# Mutating a minibinder against the penicillinase repressor

The target was the penicillinase repressor from Bacillota: MKKFFTKKEYEIMNVLWDQERPLSSADILERTEGLPQSTIQVGLRKLLKEKLIEVKNVTIHTKVATREFSPTLSREEYIGNLLGKGNSFRFAAQFIQKNEDKEELDRLEKMIQEKKEESLDGCTEV

The starting design was a 70-residue minibinder: SLPEFDLKFEDPYDQYLARIFYEYVRENGVKDEEELERVYEEYAKKYGLDDYERQVVKIVVRDLKDYFNQ

Folding the sequences together gives this model.
């Protein structure tokens, strides 16, 4: 898996991650800050070959083939893979230590409790 | 026989790949879906298509299948 994006690749990936639905190259063009269409097309080919995005939908309408793309990993999954397990824990601990938003901390606590219950159920239900 | 190639892609690289495959299918005298699938597999192996190239060419196969079902 590619660890680092070029500036142009990162811009394309951020558009895809932000929209949370498959996008065509035209959709991506409209959402970038002045990337040329040819640049987007080259970037999409590279990202596909590296399996960082995939073709989610293909439509053929009036003899025009349109492909829609999605990331293969979420932004969080990609960053987690770069960090590794030990580093991910250290970043999460630091985030919690420095977080002064009580509602966010309560939400995180709830997520942790739900995950613990899920793991116990998974072990029992094998 | 098959009509002139009229499927359009936004990426000129994809358009080129699609047109080359379409001409190969025409030259082989493909008449139905079974022949199309066989010719596609032969083409993909013969020219060593990677996953990207296969993805593009399969869109042409899909369009041709629609044509044969008319």
């Amino acid at each position: 898996m590619k660890k680092f994006f070029t500036k142009k690749e990162y811009e394309i990936m951020n558009v895809l991650w932000d929209q949370e639905r498959p996008l065509s190259s035209a959709d991506i063009l409209e959402r970038t800050e002045g990337l040329p269409q040819s640049t987007i097309q080259v970037g999409l080919r590279k990202l596909l070959k590296e399996k960082l995005i995939e073709v989610k939908n293909v439509t053929i309408h009036t003899k025009v083939a349109t492909r829609e793309f999605s990331p293969t990993l979420s932004r969080e999954e990609y960053i987690g893979n770069l960090l590794g397990k030990g580093n991910s824990f250290r970043f999460a601990a630091q985030f919690i230590q420095k977080n002064e938003d009580k509602e966010e901390l309560d939400r995180l606590e709830k997520m942790i409790q739900e995950k613990k219950e899920e793991s116990l159920d998974g072990c029992t239900e094998v | 026989s098959l009509p002139e190639f009229d499927l359009k892609f936004e990426d000129p690289y994809d358009q080129y790949l699609a047109r080359i495959f379409y001409e190969y299918v025409r030259e082989n005298g493909v008449k139905d879906e079974e022949e199309l699938e066989r010719v596609y597999e032969e083409y993909a192996k013969k020219y060593g298509l990677d996953d990207y190239e296969r993805q593009v060419v399969k869109i042409v196969v899909r369009d041709l299948k629609d044509y044969f079902n008319q």

Every structure and binding effect described here was computed, and none was measured.

1. Predicted binding after the binder mutation Tyr52Asp deteriorated sharply. In the template, meaning the best design so far, Tyr52 sat on helix 3, lay against the target's Arg45, Leu48 and Lys49, and hydrogen-bonded to its Arg67. With aspartate there, the binder could not be placed reliably on the target. A negative charge might seem suited to such basic neighbours, but the short side chain probably could not replace the ring's reach and packing. The starting design remained the template.

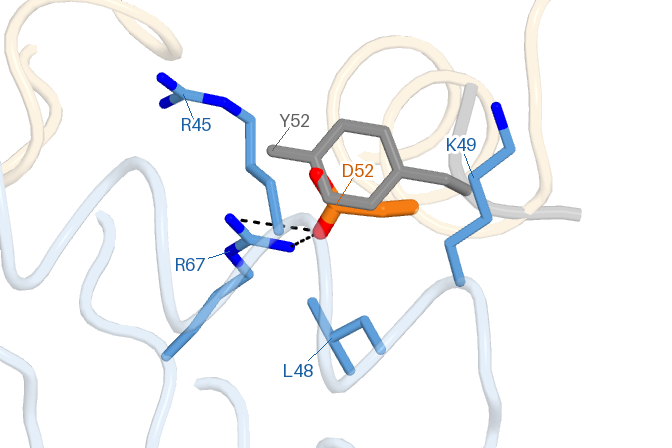
Tyr52Asp is shown with the old side chain in gray, the new one in orange, and target residues Arg45, Leu48, Lys49 and Arg67 in blue. Only one of the repeated predictions is pictured each time, with dashes for its possible hydrogen bonds; some don't hold up in repeat predictions, and the text doesn't count them.

2. What the Asp6Asn and Asp51Glu variant did to modelled binding was reduce it. Binder Asp6, in the loop before helix 1, had formed a salt bridge with target Lys63, and Asp51 on helix 3 had formed one with target Lys51. Asparagine removed the first charge, while glutamate held the second farther from the backbone. Either could have disturbed a pairing, but the variant's position was too uncertain to tell, and neither mutation was kept.

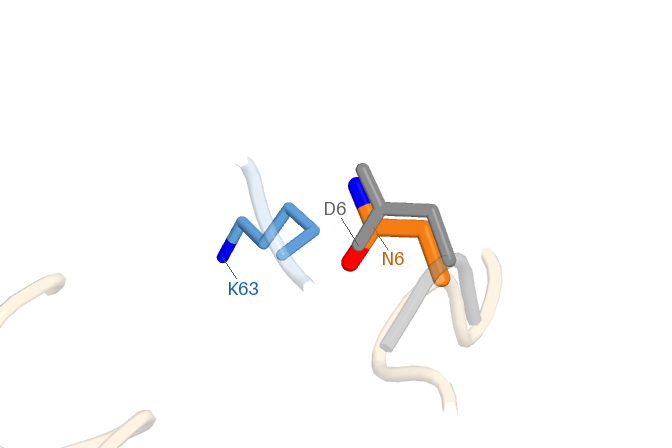
Asp6Asn is shown beside target Lys63.

3. With Lys8Val and Phe9Thr, the binder was predicted to hold more loosely than the template. The backbone of binder Lys8 had hydrogen-bonded to the backbones of target Lys63 and Ala65, while its loop neighbour Phe9 rested on that same alanine. No dependable arrangement emerged for the variant, which was dropped. Backbone bonds do not require a particular side chain, so losing the ring or changing the loop's preferred shape were plausible causes.

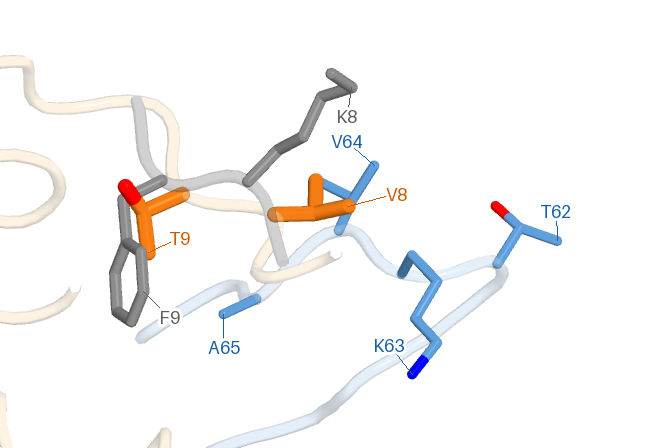
Lys8Val and Phe9Thr are laid onto the earlier design's pose, beside target Thr62, Lys63, Val64 and Ala65.

4. The sequence containing Asp6Glu and Gln55His was computed to bind far more loosely. Binder Asp6 had paired with target Lys63, and Gln55 on helix 3 had touched target Val55 and hydrogen-bonded to target Arg67. Glutamate preserved the charge but lengthened the side chain, and histidine's rigid ring may have been unable to copy glutamine's geometry. The complex became uncertain, neither mutation could be singled out, and the template stood.

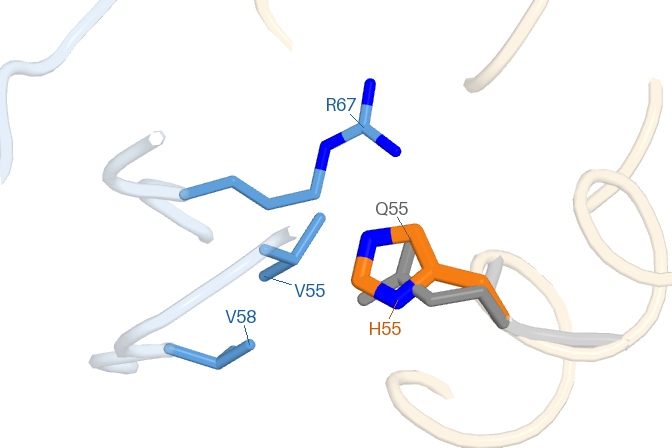
Gln55His is overlaid on the earlier design's pose, with target Val55, Val58 and Arg67.

5. In the Lys8Glu and Glu10Met variant, the predicted association with the target was much weaker than in the template. Binder Lys8 had made backbone bonds to the target, and Glu10, in the same loop, had hydrogen-bonded to target Ser25 and made a backbone hydrogen bond with target Gln41. Reversing one charge and removing another may have unsettled the loop, and methionine is a poor substitute in polar contacts. The variant found no clear placement and was discarded.

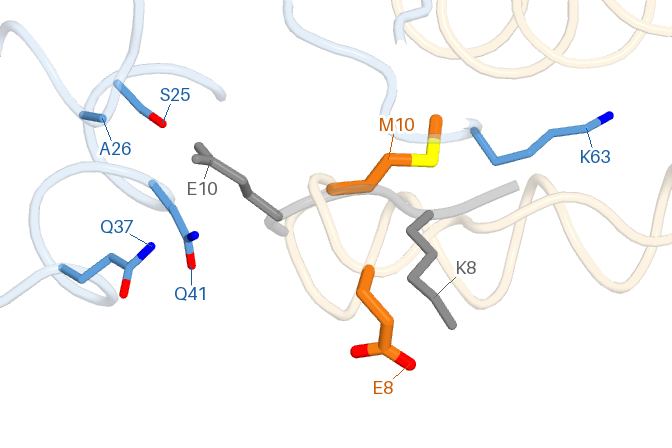
Glu10Met and Lys8Glu are laid onto the earlier design's pose, with target Ser25, Ala26, Gln37, Gln41 and Lys63.

6. According to the prediction, Asp6Ala with Arg62Lys probably lowered affinity. Alanine could not maintain the salt bridge from binder position 6 to target Lys63. On helix 3, Arg62 had hydrogen-bonded to the backbone of target Val58 and leaned on target Ile60, and lysine kept its charge without its broad, flat hydrogen-bonding group. Either loss could have mattered, but there was no trustworthy structure to distinguish them. The template was unchanged.

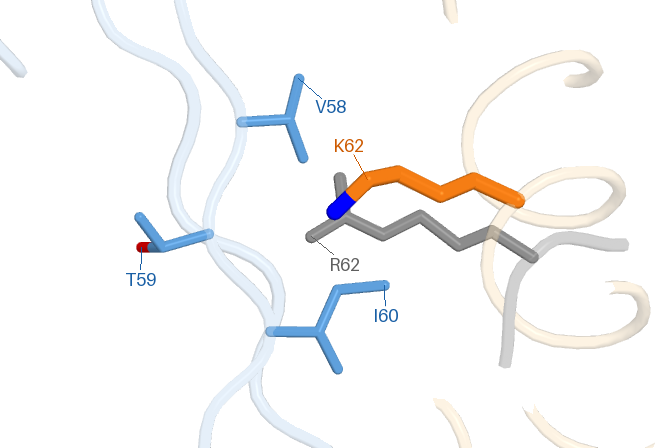
Arg62Lys is shown with target Val58, Thr59 and Ile60.

7. Computed binding after Val56Trp deteriorated greatly. Binder Val56, on helix 3, had only grazed target Arg67, so there was little direct contact to lose. The likelier problem was that tryptophan needed more room than the site offered, although the variant's placement was too doubtful to confirm a clash. Valine stayed.

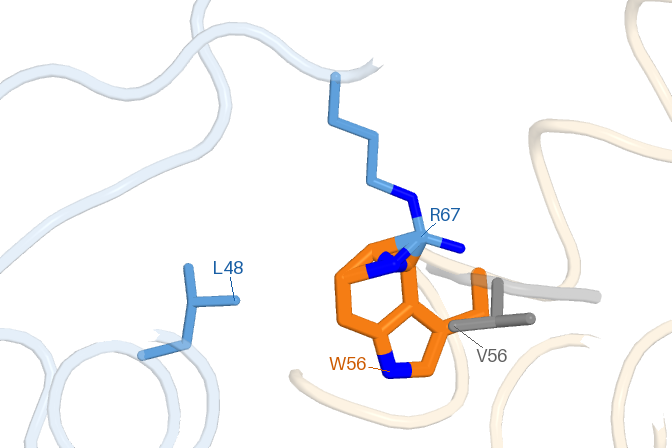
Val56Trp is shown with target Leu48 and Arg67.

8. The predicted effect of Lys8Ser and Tyr52Lys was to reduce binding severely. Serine could in principle have kept the binder loop's backbone bonds to target Lys63 and Ala65. Lysine at binder position 52, however, removed the ring and brought a positive charge toward the target's Arg45, Lys49 and Arg67. Repulsion was a reasonable suspect, though the mutations came together and gave no convincing complex. Both were left behind.

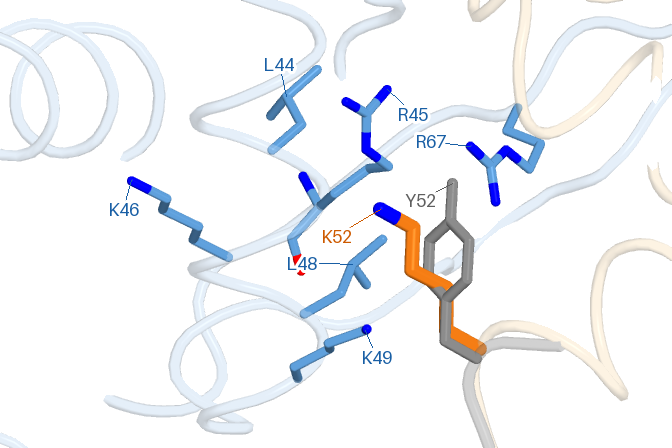
Tyr52Lys is overlaid on the earlier design's pose, among target Leu44, Arg45, Lys46, Leu48, Lys49 and Arg67.

9. Glu10Gln and Tyr52Ile gave a binder expected to be far looser than the template. Glutamine neutralised the loop residue that had bonded to target Ser25. Isoleucine kept binder position 52 hydrophobic, but lacked tyrosine's length and its ability to hydrogen-bond to target Arg67. Hydrophobicity alone may have been insufficient in this arrangement, or the lost charge may have mattered. The binding geometry was unresolved, and the template stayed.

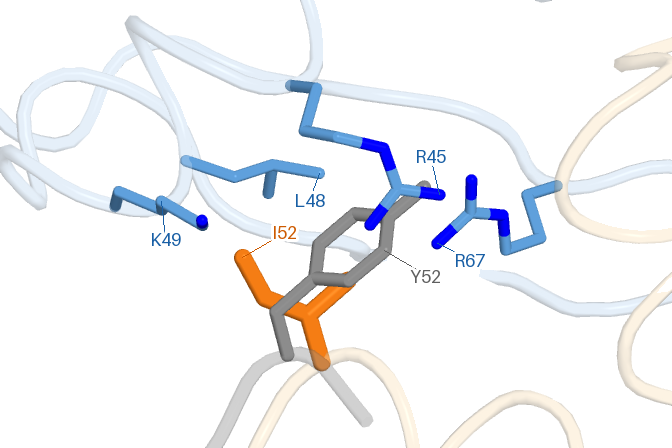
Tyr52Ile is shown with target Arg45, Leu48, Lys49 and Arg67.

10. The sequence containing Tyr13Glu and Gln55Met was predicted to bind more tightly, and it became the template. On binder helix 1, Tyr13 had rested against target Arg45, whereas Glu13 only brushed target Arg67. Met55 gave up glutamine's contacts with target Val55 and Arg67 and lay along the target strand at Lys56, Asn57 and Val58, a surface that plausibly suited a flexible, nonpolar side chain. The whole binder shifted. Its Glu10 gained packing on target Val64, a backbone bond with Ala65 and a hydrogen bond to Thr66. Meanwhile, binder Glu10, Asp11 and Asp51 lost their respective contacts with target Ser25, Gln41 and Lys51. Closer engagement of the target's strands may have explained the gain, but neither mutation could be credited alone.

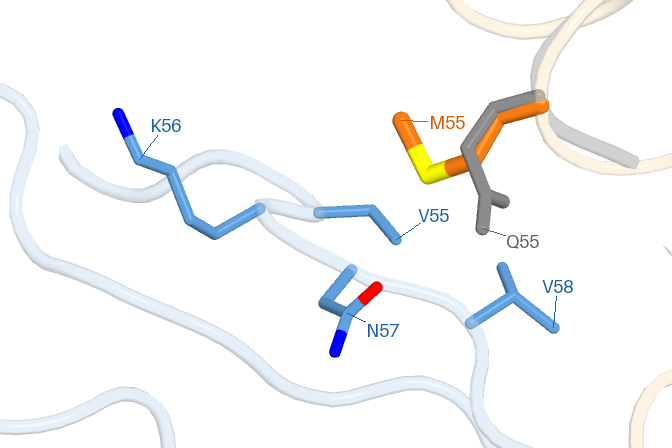
Gln55Met is shown with the old binder laid onto the new pose, beside target Val55, Lys56, Asn57 and Val58.

11. In the Tyr52Val variant, the modelled hold on the target was stronger, and the mutation was carried forward. Since the shift, binder Tyr52 had been resting on target Val55 while still bonding to target Arg67. Valine kept the packing and lost the hydrogen bond, and binder Glu10 lost its contacts with target Val64 and Thr66. Those losses did not explain an improvement. A compact side chain may simply have fitted the new setting better, whereas the earlier substitutions at this position had been made where tyrosine faced a different surface.

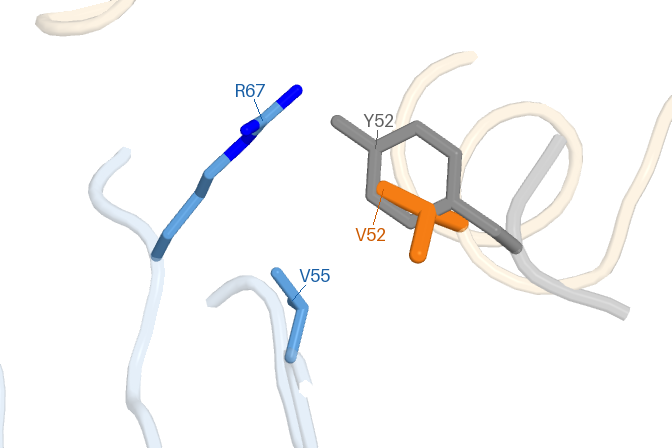
Tyr52Val is shown with target Val55 and Arg67.

12. By the computation, Val52Phe probably lowered affinity a great deal. Binder Phe52 reached target Val58 and Arg67 as well as Val55, and binder Glu10 regained target Val64 and Thr66, but binder Met55 lost touch with target Lys56. A broader footprint was therefore no guarantee of a better result. The ring may have crowded helix 3 out of its best fit, consistent with valine also outperforming tyrosine in this pose. Valine was retained.

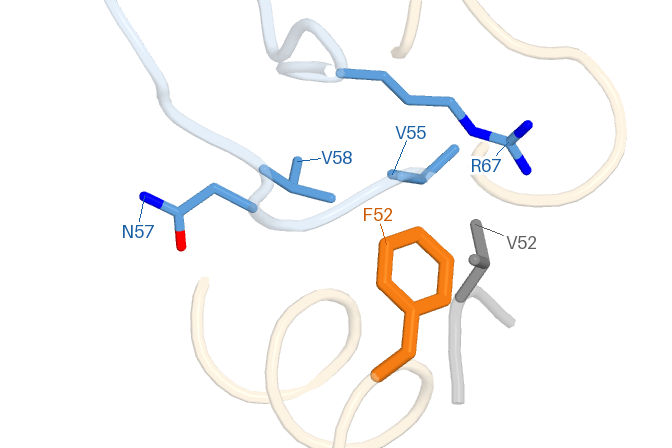
Val52Phe is shown with target Val55, Asn57, Val58 and Arg67.

13. Predicted binding after Lys8Arg and Ile59Met deteriorated. Binder Arg8 kept the backbone bond with target Ala65 but lost the one with target Lys63. On helix 3, Met59 touched target Ile60 just as isoleucine had. Weaker backbone pairing was a possible cause, as was the cost of holding a more flexible side chain in place. Both mutations were set aside.

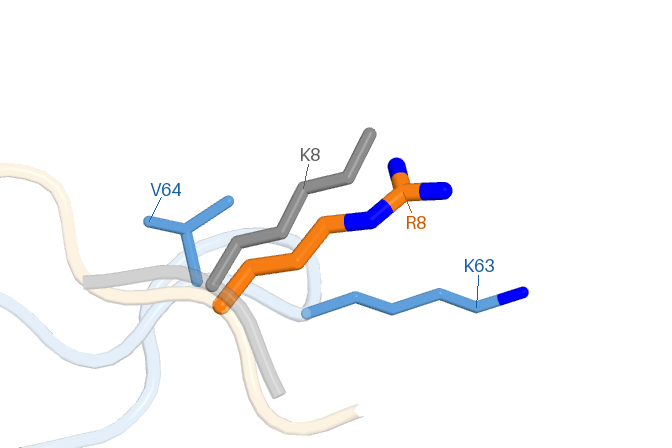
Lys8Arg is shown with target Lys63 and Val64.

14. What Leu7Ile and Asp11Thr did to computed binding was improve it, and both loop mutations entered the template. Binder Leu7 had contacted target Lys63, and Ile7 reached target Ile60 too. Binder Asp11, which by then formed a salt bridge with target Arg67, gave way to a threonine that kept only the packing. Binder Glu10 also recovered its contacts with target Val64 and Thr66. Isoleucine and threonine both branch close to the backbone and favor extended conformations, which may have helped the loop lie along the target strand.

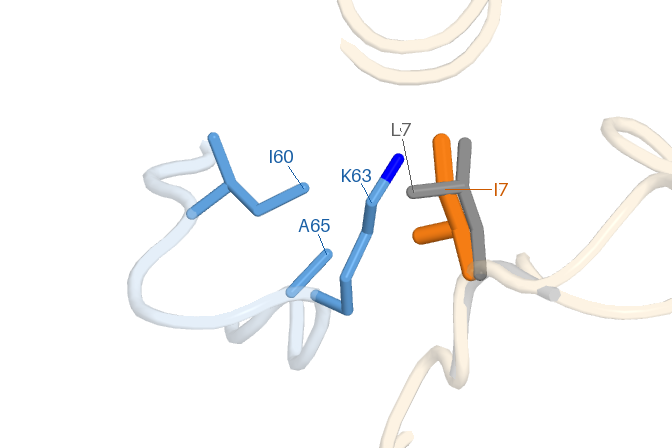
Leu7Ile is shown with target Ile60, Lys63 and Ala65.

15. With Ser1Asn and Ile7Leu, the prediction was a looser binder than the template. Binder residue 1 had no lasting contact with the target in either form, and Leu7 failed to keep isoleucine's hold on target Ile60 and Lys63. That lysine also lost its packing and salt bridge with binder Asp6 and its backbone bond with binder Lys8, although binder Glu10 gained a hydrogen bond to target Ser25. The pattern suggested that Ile7 steadied the loop, without excluding an effect of Ser1Asn. The template was kept.

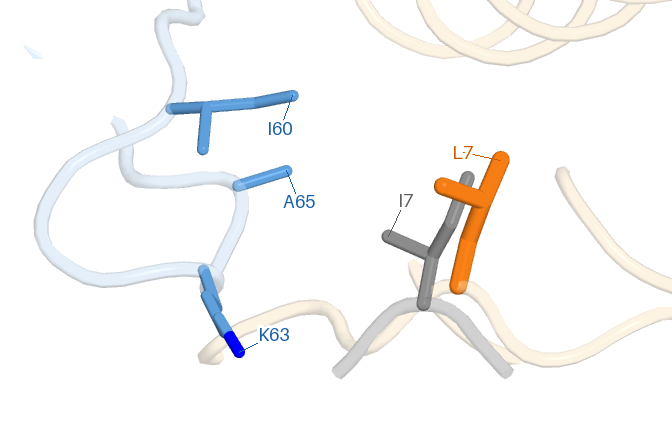
Ile7Leu is shown with target Ile60, Lys63 and Ala65.

16. The sequence containing Phe9Gly was modelled as binding much more loosely. Binder Phe9 had covered target Ala65, between loop residues that bonded to the target's backbone. Glycine removed the ring and added flexibility, either of which could have undermined that pairing. No well-defined complex was obtained, and phenylalanine stayed.

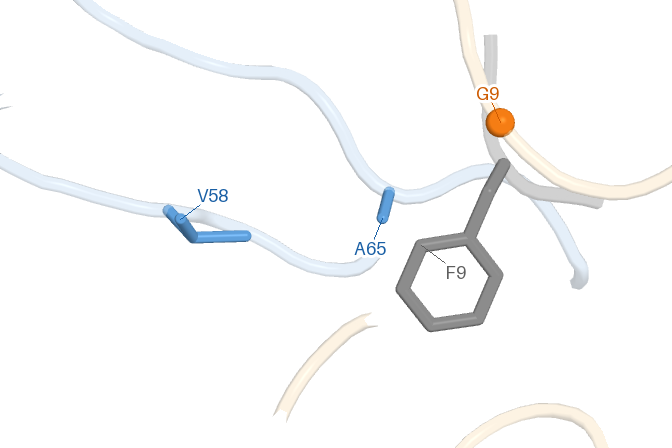
Phe9Gly is shown with target Val58 and Ala65.

17. In the Phe9Leu and Asp63Ser variant, the expected grip on the target was far weaker than in the template. Leucine offered target Ala65 a smaller, nonaromatic partner, while serine on binder helix 3 could not preserve Asp63's salt bridge with target Lys63. The binder had no reliable placement, and the two effects could not be separated. Neither mutation was adopted.

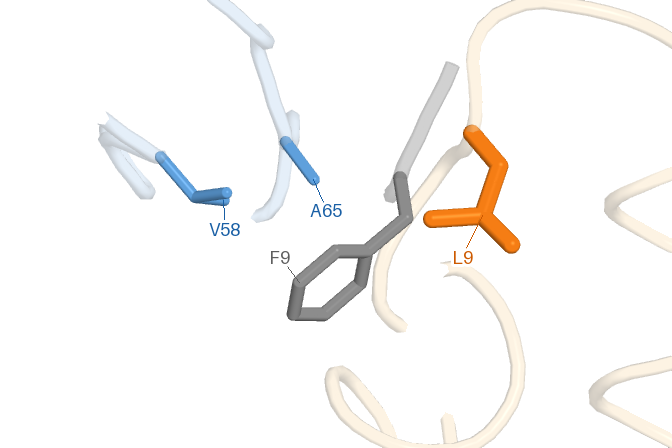
Phe9Leu is shown with target Val58 and Ala65.

The best design overall was variant 14, which carried Leu7Ile, Asp11Thr, Tyr13Glu, Tyr52Val and Gln55Met. Its interface was modelled with confidence, and it was predicted to bind far better than the starting design.

Its sequence was: SLPEFDIKFETPEDQYLARIFYEYVRENGVKDEEELERVYEEYAKKYGLDDVERMVVKIVVRDLKDYFNQ

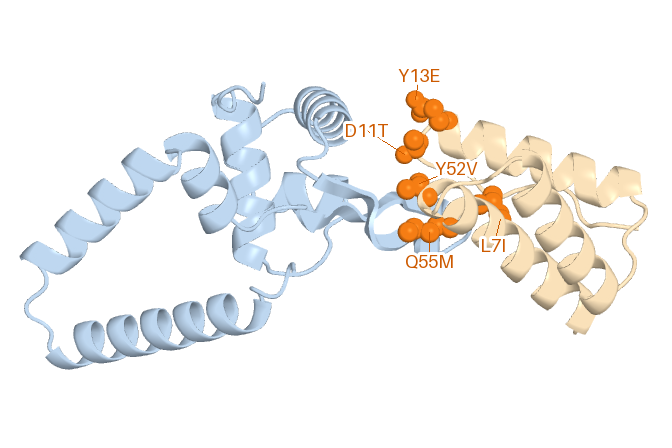
The whole final complex is shown with the target in pale blue, the binder in pale orange, and the side chains that differ from the start as orange spheres.

Against this target, the predictions favored a binder loop running alongside target residues Lys63 to Arg67. Binder Lys8 and Glu10 supplied the backbone hydrogen bonds, with a branched hydrophobic isoleucine at position 7, an aromatic ring at 9 and a small threonine at 11 providing packing. Acidic side chains met the target's positive charges, with binder Asp6 and Asp63 pairing with target Lys63, and binder Asp14 with target Arg67. Of these positions, only 9 was mutated alone, so the other preferences were less certain.

On helix 3, the predictions favored nonpolar side chains of modest bulk: a compact valine at 52 against target Val55, a flexible methionine at 55 along target Lys56 to Val58, and isoleucine at 59 against target Val58 and Ile60. The methionine arrived together with binder Glu13, and valine was tried only after that pair had shifted the pose.

The predictions disfavored glycine at binder position 9, tryptophan at 56, and variants that removed the acids facing target Lys63 or weakened the loop's backbone pairing. At position 52, every variant that replaced tyrosine in the starting pose fared much worse, yet valine beat both tyrosine and phenylalanine in the shifted one. The favored side chain appeared to depend on which target surface it faced, so a position was worth revisiting once the binder had moved.